# Side-chain swaps in a minibinder against a peptidoglycan recognition family protein

The starting design was a 65-residue minibinder set against a mostly loop-covered face of a peptidoglycan recognition family protein from Eubacteriales, possibly a single domain of it. All structures and binding outcomes here came from computation, and none from measurement.

Target sequence: MLTINKEFLKSYKCYKGKNNPKYIVNHETDNYSKGAGARNHAKAQFNGNLGDTSVTFYVDDKEIYQCLELNDGPWSVGDANYGVITNWNNISIEICVNPDSDYNTARKNAAELNKYLLEQYGWGIDRVKRHYDATYKTCPRKMIQNPNLWKEFIQWINTGDTSIEVDHNKPIYVATIEQSKNFIGNRARDV

Starting binder: QEKTLKQLKKELFLLSKEKRGSEPEEVEAFNNEYKKKLGRKSFKFMEDSTKEEAIYLIEVLKKIQ

Here is the predicted structure of the unmutated complex.
Amino acid sequence: MLTINKEFLKSYKCYKGKNNPKYIVNHETDNYSKGAGARNHAKAQFNGNLGDTSVTFYVDDKEIYQCLELNDGPWSVGDANYGVITNWNNISIEICVNPDSDYNTARKNAAELNKYLLEQYGWGIDRVKRHYDATYKTCPRKMIQNPNLWKEFIQWINTGDTSIEVDHNKPIYVATIEQSKNFIGNRARDV
Amino acid sequence: QEKTLKQLKKELFLLSKEKRGSEPEEVEAFNNEYKKKLGRKSFKFMEDSTKEEAIYLIEVLKKIQ
Repeated sequence: MLTINKEFLKSYKCYKGKNNPKYIVNHETDNYSKGAGARNHAKAQFNGNLGDTSVTFYVDDKEIYQCLELNDGPWSVGDANYGVITNWNNISIEICVNPDSDYNTARKNAAELNKYLLEQYGWGIDRVKRHYDATYKTCPRKMIQNPNLWKEFIQWINTGDTSIEVDHNKPIYVATIEQSKNFIGNRARDV
Repeated sequence: QEKTLKQLKKELFLLSKEKRGSEPEEVEAFNNEYKKKLGRKSFKFMEDSTKEEAIYLIEVLKKIQ
């Protein structure tokens, strides 16, 4: 597993010290700009340049940044609290999707981070969630739109072996599911 | 007794998951069904429901075994 870099760790734009972790929530940045990798997202969050949002970790194909303490409630799944996953009980991981990061390598690094966190808390795979599971936002977009990517990701975490591959070429197709741009009633503190 | 939109959406989220399922294709099927029944050009039941629509959908879902 890559070293967890804490250069941009700052309890800022979060519920400081108020997190009781029960879930790991996986996101994708949906930022396809060249250079929009883990370090630049971590730096932007550290400087308050991402609005009223935050996550615990950013991951790309080369780096993992921790940006909040594990006991900081991230502003990641919205304050609406529709279900059981909330901004007060999760560890949020943002997977970068910029074109200069290899997406499958970034997912493998995120899978290893998920497994590491499951081991630290003594949790099973049932604690690994998508942002979708909290709010029905289409996030992580690529893994929502091609469910075989999510199945592969879960398999990597569950086995600890990121060399195992699932066929991505014949997905159960949900590609027509559009990203929600205006999730009314859940816009606050949602990444 | 009058529930807020937030309280209604919390009930709707949990009840729709229980009665209709929460996988992306299941949620999309529910959206499309009620898009047609409500006469809307687009409909995502968690995003777009008015207070009255949320009450209606909760009552529909309560009738499912």

The binder's first helix ran along a target loop, with K6 resting on target A80 and hydrogen bonding to the backbone of target D79, and with K9 and K10 against target Y82. Binder F13 lay among target Y82, G83, A134, T135 and Y136.

In the following loop, binder S22 made a backbone hydrogen bond to target Y132 and leaned on Y136. From the second helix, P24 met target Y132 and I144, and V27 met Y136. In a later binder loop, K44 hydrogen bonded to the backbone of target E178, F45 lay against target Y136, M46 bridged target Y82 and Y136, and E47 rested on target F183.

Each step was made on the running best, initially this design, and compared with it.

## Step 1: K10→Y/E47→Q

With K10→Y/E47→Q, the binder ranked far worse. The new tyrosine still lay against target Y82, and the glutamine against F183. Elsewhere, binder P24 picked up target Y173, but K9 lost target Y82 and F13 lost target G83 and A134. The looser seating of the first helix may have been the cost, though neither swap could be blamed individually.

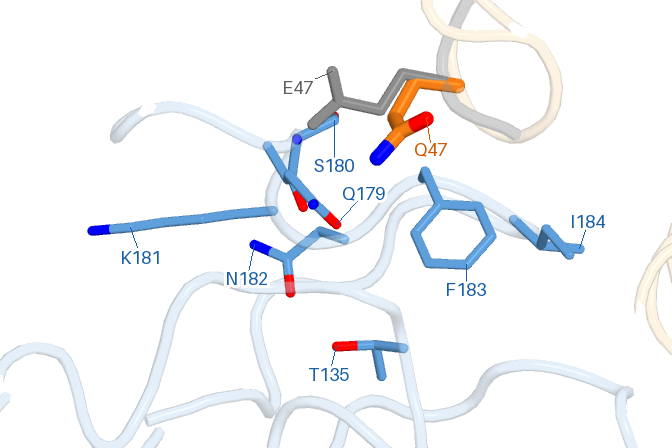
E47→Q near target T135 and Q179 through I184, with the old side chain gray, the new one orange and target residues blue. These views use one predicted model apiece and draw its polar contacts as dashes; the text follows the consensus of the predictions, so the two can differ.

## Step 2: F13→M/S16→N

The modelled interaction got much weaker with F13→M/S16→N. Binder F13 had reached both target Y82 and Y136, whereas S16 had only grazed Y136. The variant had no reliable placement on the target. Trading a flat ring for flexible methionine was a plausible cause, but the asparagine could have contributed.

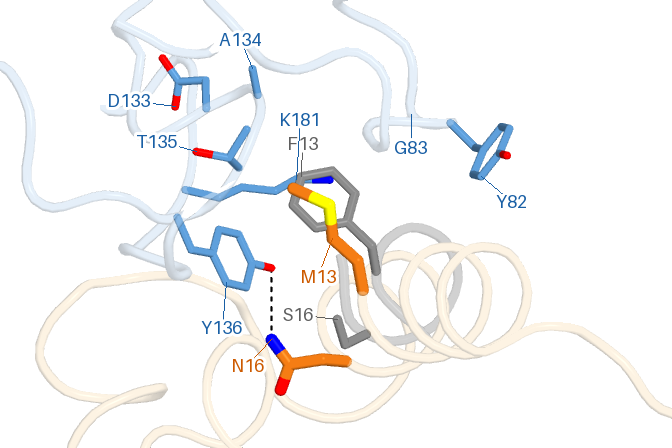
F13→M/S16→N beside target Y82, G83, D133 through Y136, and K181.

## Step 3: K9→Y

On its own, K9→Y was predicted to destabilize the complex severely. The lysine had lain against target Y82, and with tyrosine there the binding arrangement became uncertain. Lysine offers a slender, bendable hydrocarbon stem that can follow a ring's surface, which a rigid aromatic side chain perhaps could not do here.

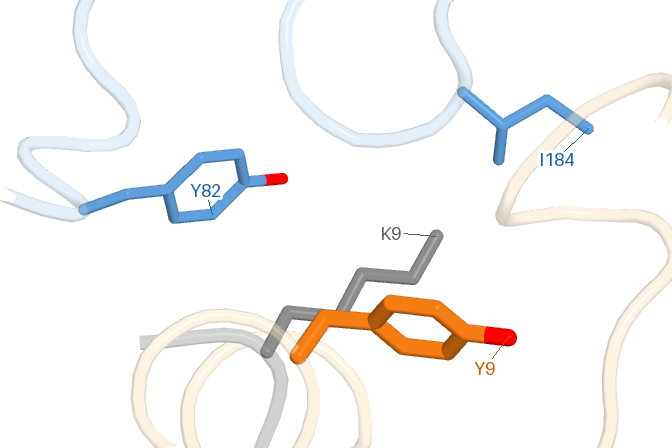
K9→Y near target Y82 and I184, with the variant laid onto the earlier design's pose.

## Step 4: S22→R

S22→R underperformed badly in silico. The serine had sat against target Y136 while making its backbone hydrogen bond to Y132, and the arginine variant could not be placed with confidence. Such a bond needs a close approach, so a long, charged side chain may simply have lacked room.

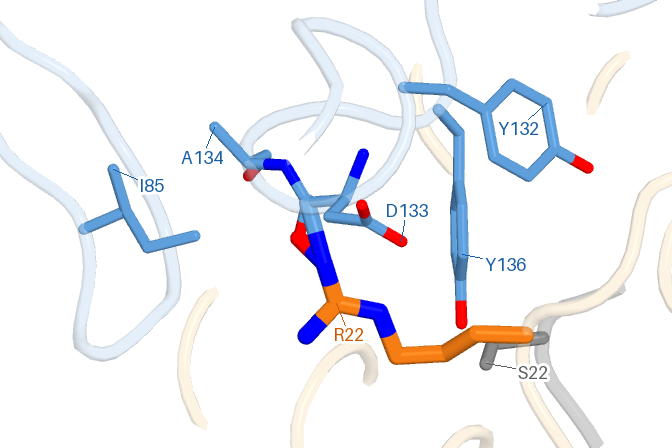
S22→R among target I85, Y132, D133, A134 and Y136.

## Step 5: E23→Q

The swap E23→Q was expected to hurt binding. Glutamate and glutamine both only brushed target R130 and Y132, and binder E25 gained a contact with target Y173. Those contacts did not explain the decline. Removing a negative charge near R130 may have cost some longer-range attraction.

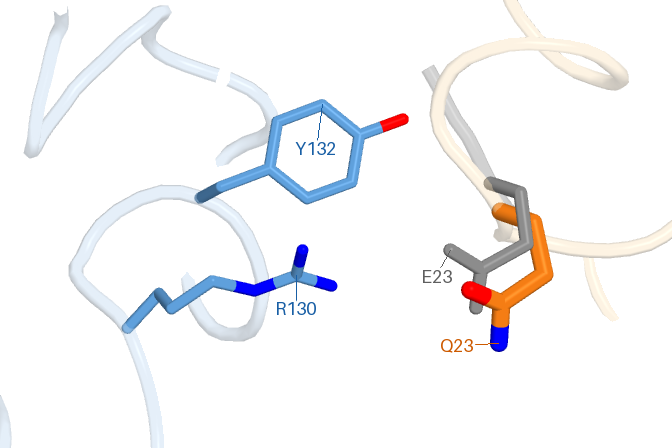
E23→Q next to target R130 and Y132.

## Step 6: F13→L/K17→A

A much worse ranking followed F13→L/K17→A. Binder K17 had been at the very edge of target Y136, while F13 was central, and no dependable pose emerged with both replaced. Leucine kept the hydrophobic character but gave up the ring's reach, a likely liability that this pair could not isolate.

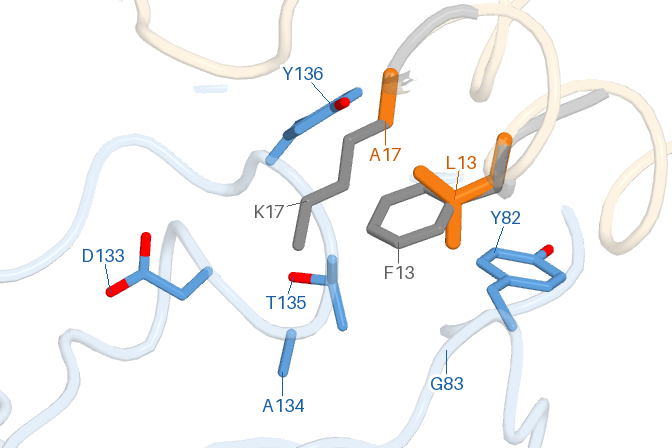
F13→L/K17→A near target Y82, G83 and D133 through Y136, with the variant laid onto the earlier design's pose.

## Step 7: K10→I/S22→I

Together, K10→I/S22→I were predicted to destabilize the complex greatly. The lysine had rested on target Y82 and the serine beside Y132 and Y136, but the variant's position was unresolved. Isoleucine branches close to the backbone and might have crowded either site. At position 22, that would agree with the arginine result.

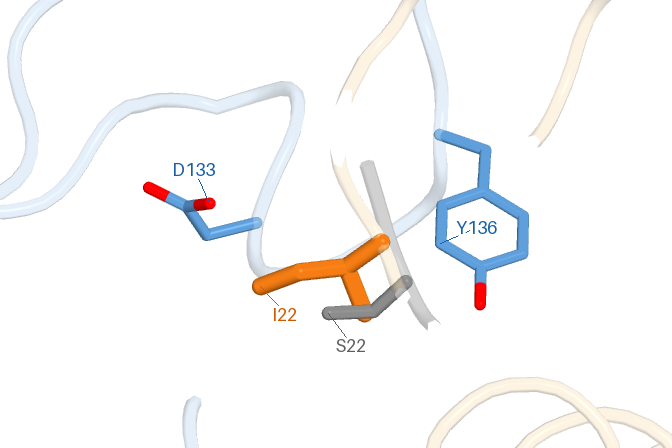
S22→I beside target D133 and Y136.

## Step 8: P24→M

P24→M made the modelled interaction far weaker. Proline, at the start of the binder's second helix, had touched target Y132 and I144. Methionine kept I144 and reached V174, but let go of Y132. The compact proline ring probably suited that tyrosine better, and its constrained backbone may also have steadied the start of the helix.

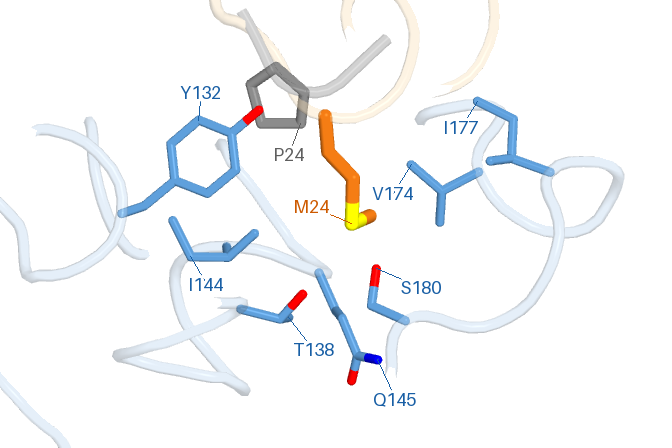
P24→M among target Y132, T138, I144, Q145, V174, I177 and S180.

## Step 9: K10→L/K17→R

The pair K10→L/K17→R fell far short of the running best in silico. The lysines had lain against target Y82 and at the fringe of Y136, respectively, and no trustworthy pose remained. Tyrosine, isoleucine and leucine at position 10 had now all fared poorly, suggesting a preference for lysine, although each had come with another swap.

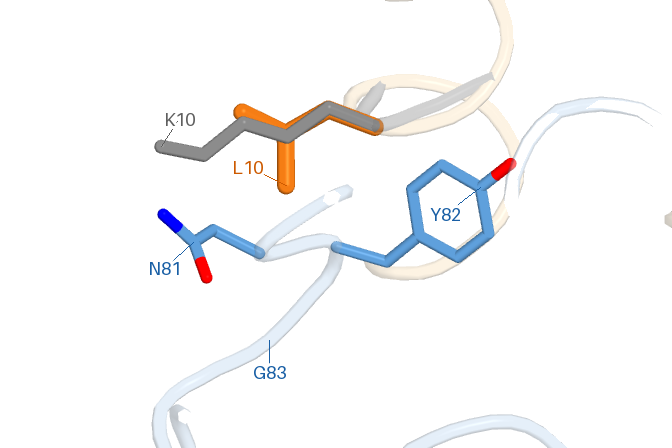
K10→L near target N81, Y82 and G83, with the variant laid onto the earlier design's pose.

## Step 10: K6→E/M46→K

K6→E/M46→K was expected to hurt binding substantially. Binder K6 had contacted target D79 and A80, and M46 had spanned target Y82 and Y136; the variant found no convincing seat. It brought a negative charge toward an aspartate and a positive charge into a largely nonpolar contact, and either could have been costly.

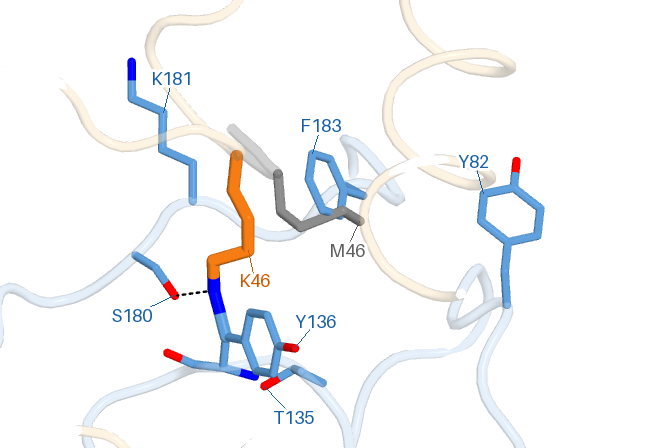
M46→K among target Y82, T135, Y136, S180, K181 and F183.

## Step 11: L14→I/G21→Q

The design carrying L14→I/G21→Q ranked much worse. Binder L14 had only skimmed target Y82 and G83, and G21 had skimmed Y136, so the contacts hardly explained why the pose became uncertain. The backbone may have mattered, since isoleucine favors a helix less than leucine does, and glycine allows turns that glutamine resists.

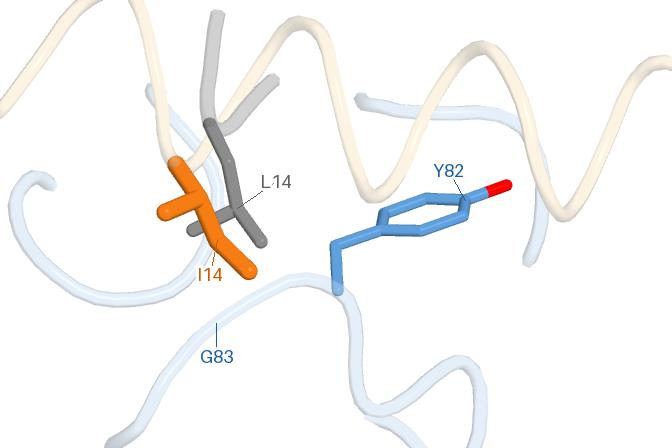
L14→I beside target Y82 and G83.

## Step 12: F13→L

Made alone, F13→L greatly weakened the modelled interaction. The phenylalanine's seat between target Y82 and Y136 gave way to an arrangement too uncertain to interpret. Leucine was thus enough to cause a large decline without the K17 swap of step 6. Hydrophobicity apparently did not suffice without the ring's size and shape.

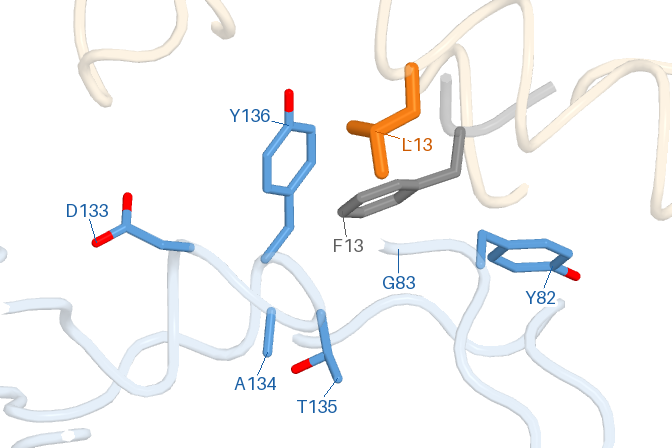
F13→L among target Y82, G83 and D133 through Y136.

## Step 13: L14→H

With L14→H, the binder outperformed the starting design in silico and became the running best. Leucine had made only glancing contact with target Y82 and G83, and histidine made no consistent target contact at this stage. Binder K10, however, gained a contact with target N81. A more polar residue may have suited this edge or let the helix settle differently, but the contacts left the reason open.

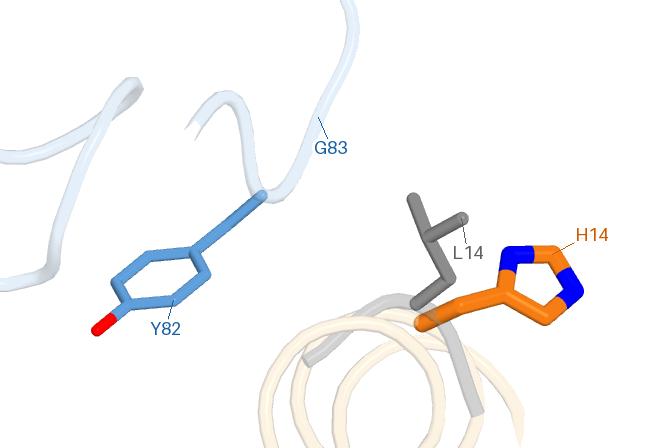
L14→H beside target Y82 and G83.

## Step 14: K9→I/E47→S

Added to the H14 design, K9→I/E47→S was predicted to destabilize the complex sharply. In that background, binder K9 had touched target Y82 and I184, and E47 had touched target S180 and F183. The variant's placement was unreliable. As in step 3, losing the long, flexible lysine may have mattered, though the serine's share was unknown.

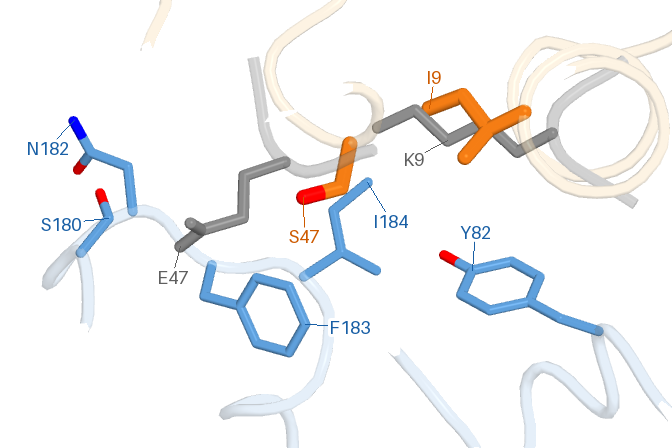
K9→I/E47→S near target Y82, S180, N182, F183 and I184, with the variant laid onto the earlier design's pose.

## Step 15: K6→L/E47→D

The modelled interaction got stronger with K6→L/E47→D, and both swaps joined H14 in the running best. Leucine kept the contact with target A80 but gave up the hydrogen bond to D79. The shorter aspartate withdrew from target S180 and F183, only brushing K181, N182 and F183, and binder K10 lost target N81.

The gain therefore did not come with added contacts. Leucine may have suited the small nonpolar alanine, and aspartate kept a negative charge near target K181, but neither swap was tested alone.

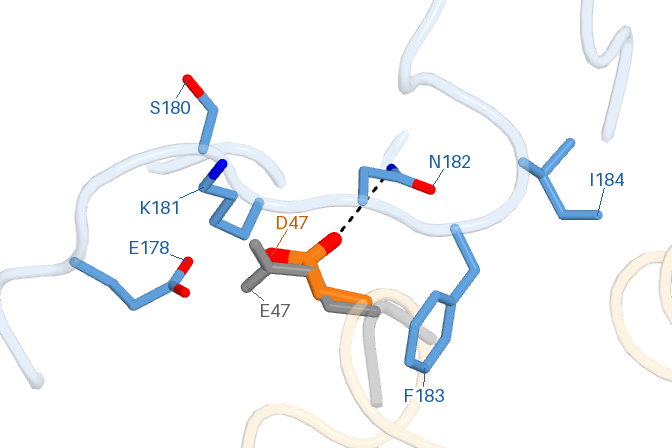
E47→D near target E178 and S180 through I184.

## Step 16: N32→S/M46→F

Against this new running best, N32→S/M46→F ranked far worse. Binder N32 had made no lasting target contact, while M46 had bridged target Y82 and Y136, and the variant lacked a well-defined pose. Taken with step 10, this hinted that position 46 needed to be both nonpolar and flexible, though the accompanying swaps left that unproven.

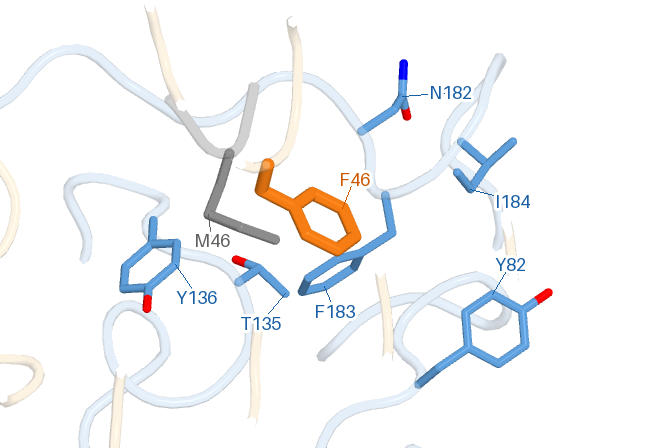
M46→F among target Y82, T135, Y136, N182, F183 and I184.

## Step 17: F13→Y

F13→Y was expected to hurt binding considerably. The pose shifted, and the tyrosine kept only target Y136, losing Y82, G83, A134 and T135. Binder L6 also came away from target A80. The only addition was a hydroxyl, which suggested that the site had no room or hydrogen-bonding partner for it.

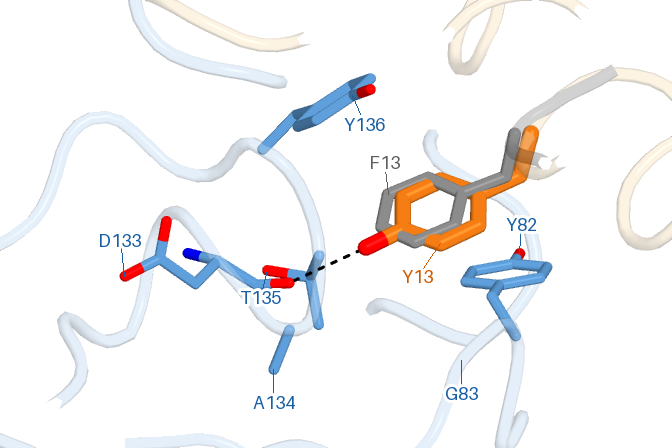
F13→Y among target Y82, G83 and D133 through Y136.

## The final design: K6→L/L14→H/E47→D

The best design overall was that of step 15, which ranked far better than the start and had a confidently predicted interface.

Final binder: QEKTLLQLKKELFHLSKEKRGSEPEEVEAFNNEYKKKLGRKSFKFMDDSTKEEAIYLIEVLKKIQ

The central contacts survived. In this model, binder H14 hydrogen bonded to the backbone of target Y82, a bond not evident when the histidine was introduced, and E23 made a backbone hydrogen bond to target Y132. Binder L5 and K9 rested on target I184, and E28 on target Y173. Binder K44 now leaned on target E178, while D48 sat close to that same negative charge, a possible remaining liability.

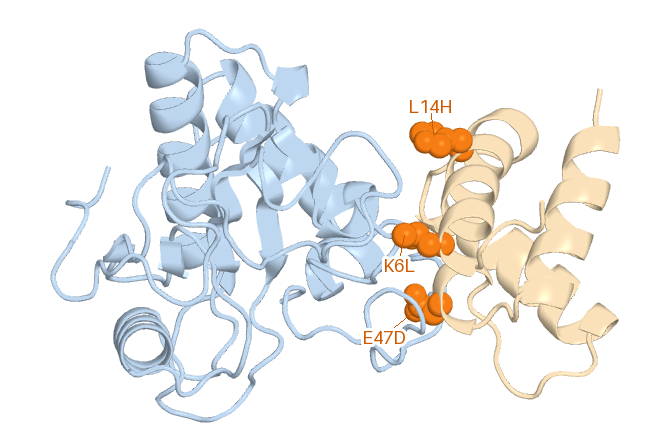
The final complex, with the target pale blue, the binder pale orange and the side chains that differ from the start as orange spheres.

## What this target wants from a binder

The predictions favored a close fit around target Y82, Y132 and Y136. Binder position 13 called for phenylalanine, as leucine and tyrosine each fared far worse alone. Flexible lysine was favored at 9, small serine at 22, proline at 24 and, less strongly, glutamate at 23. Lysine at 10 and methionine at 46 also looked worth keeping, on the evidence of paired swaps. Binder V27 and F45 added nonpolar contact with target Y136 but were never varied.

The predicted gains lay at the rim, with histidine at 14, and with leucine at 6 and aspartate at 47 as a pair. The predictions argued against reshaping the ring at 13, adding bulk at 22, replacing the proline at 24, or assuming that a target tyrosine would welcome another aromatic beside it.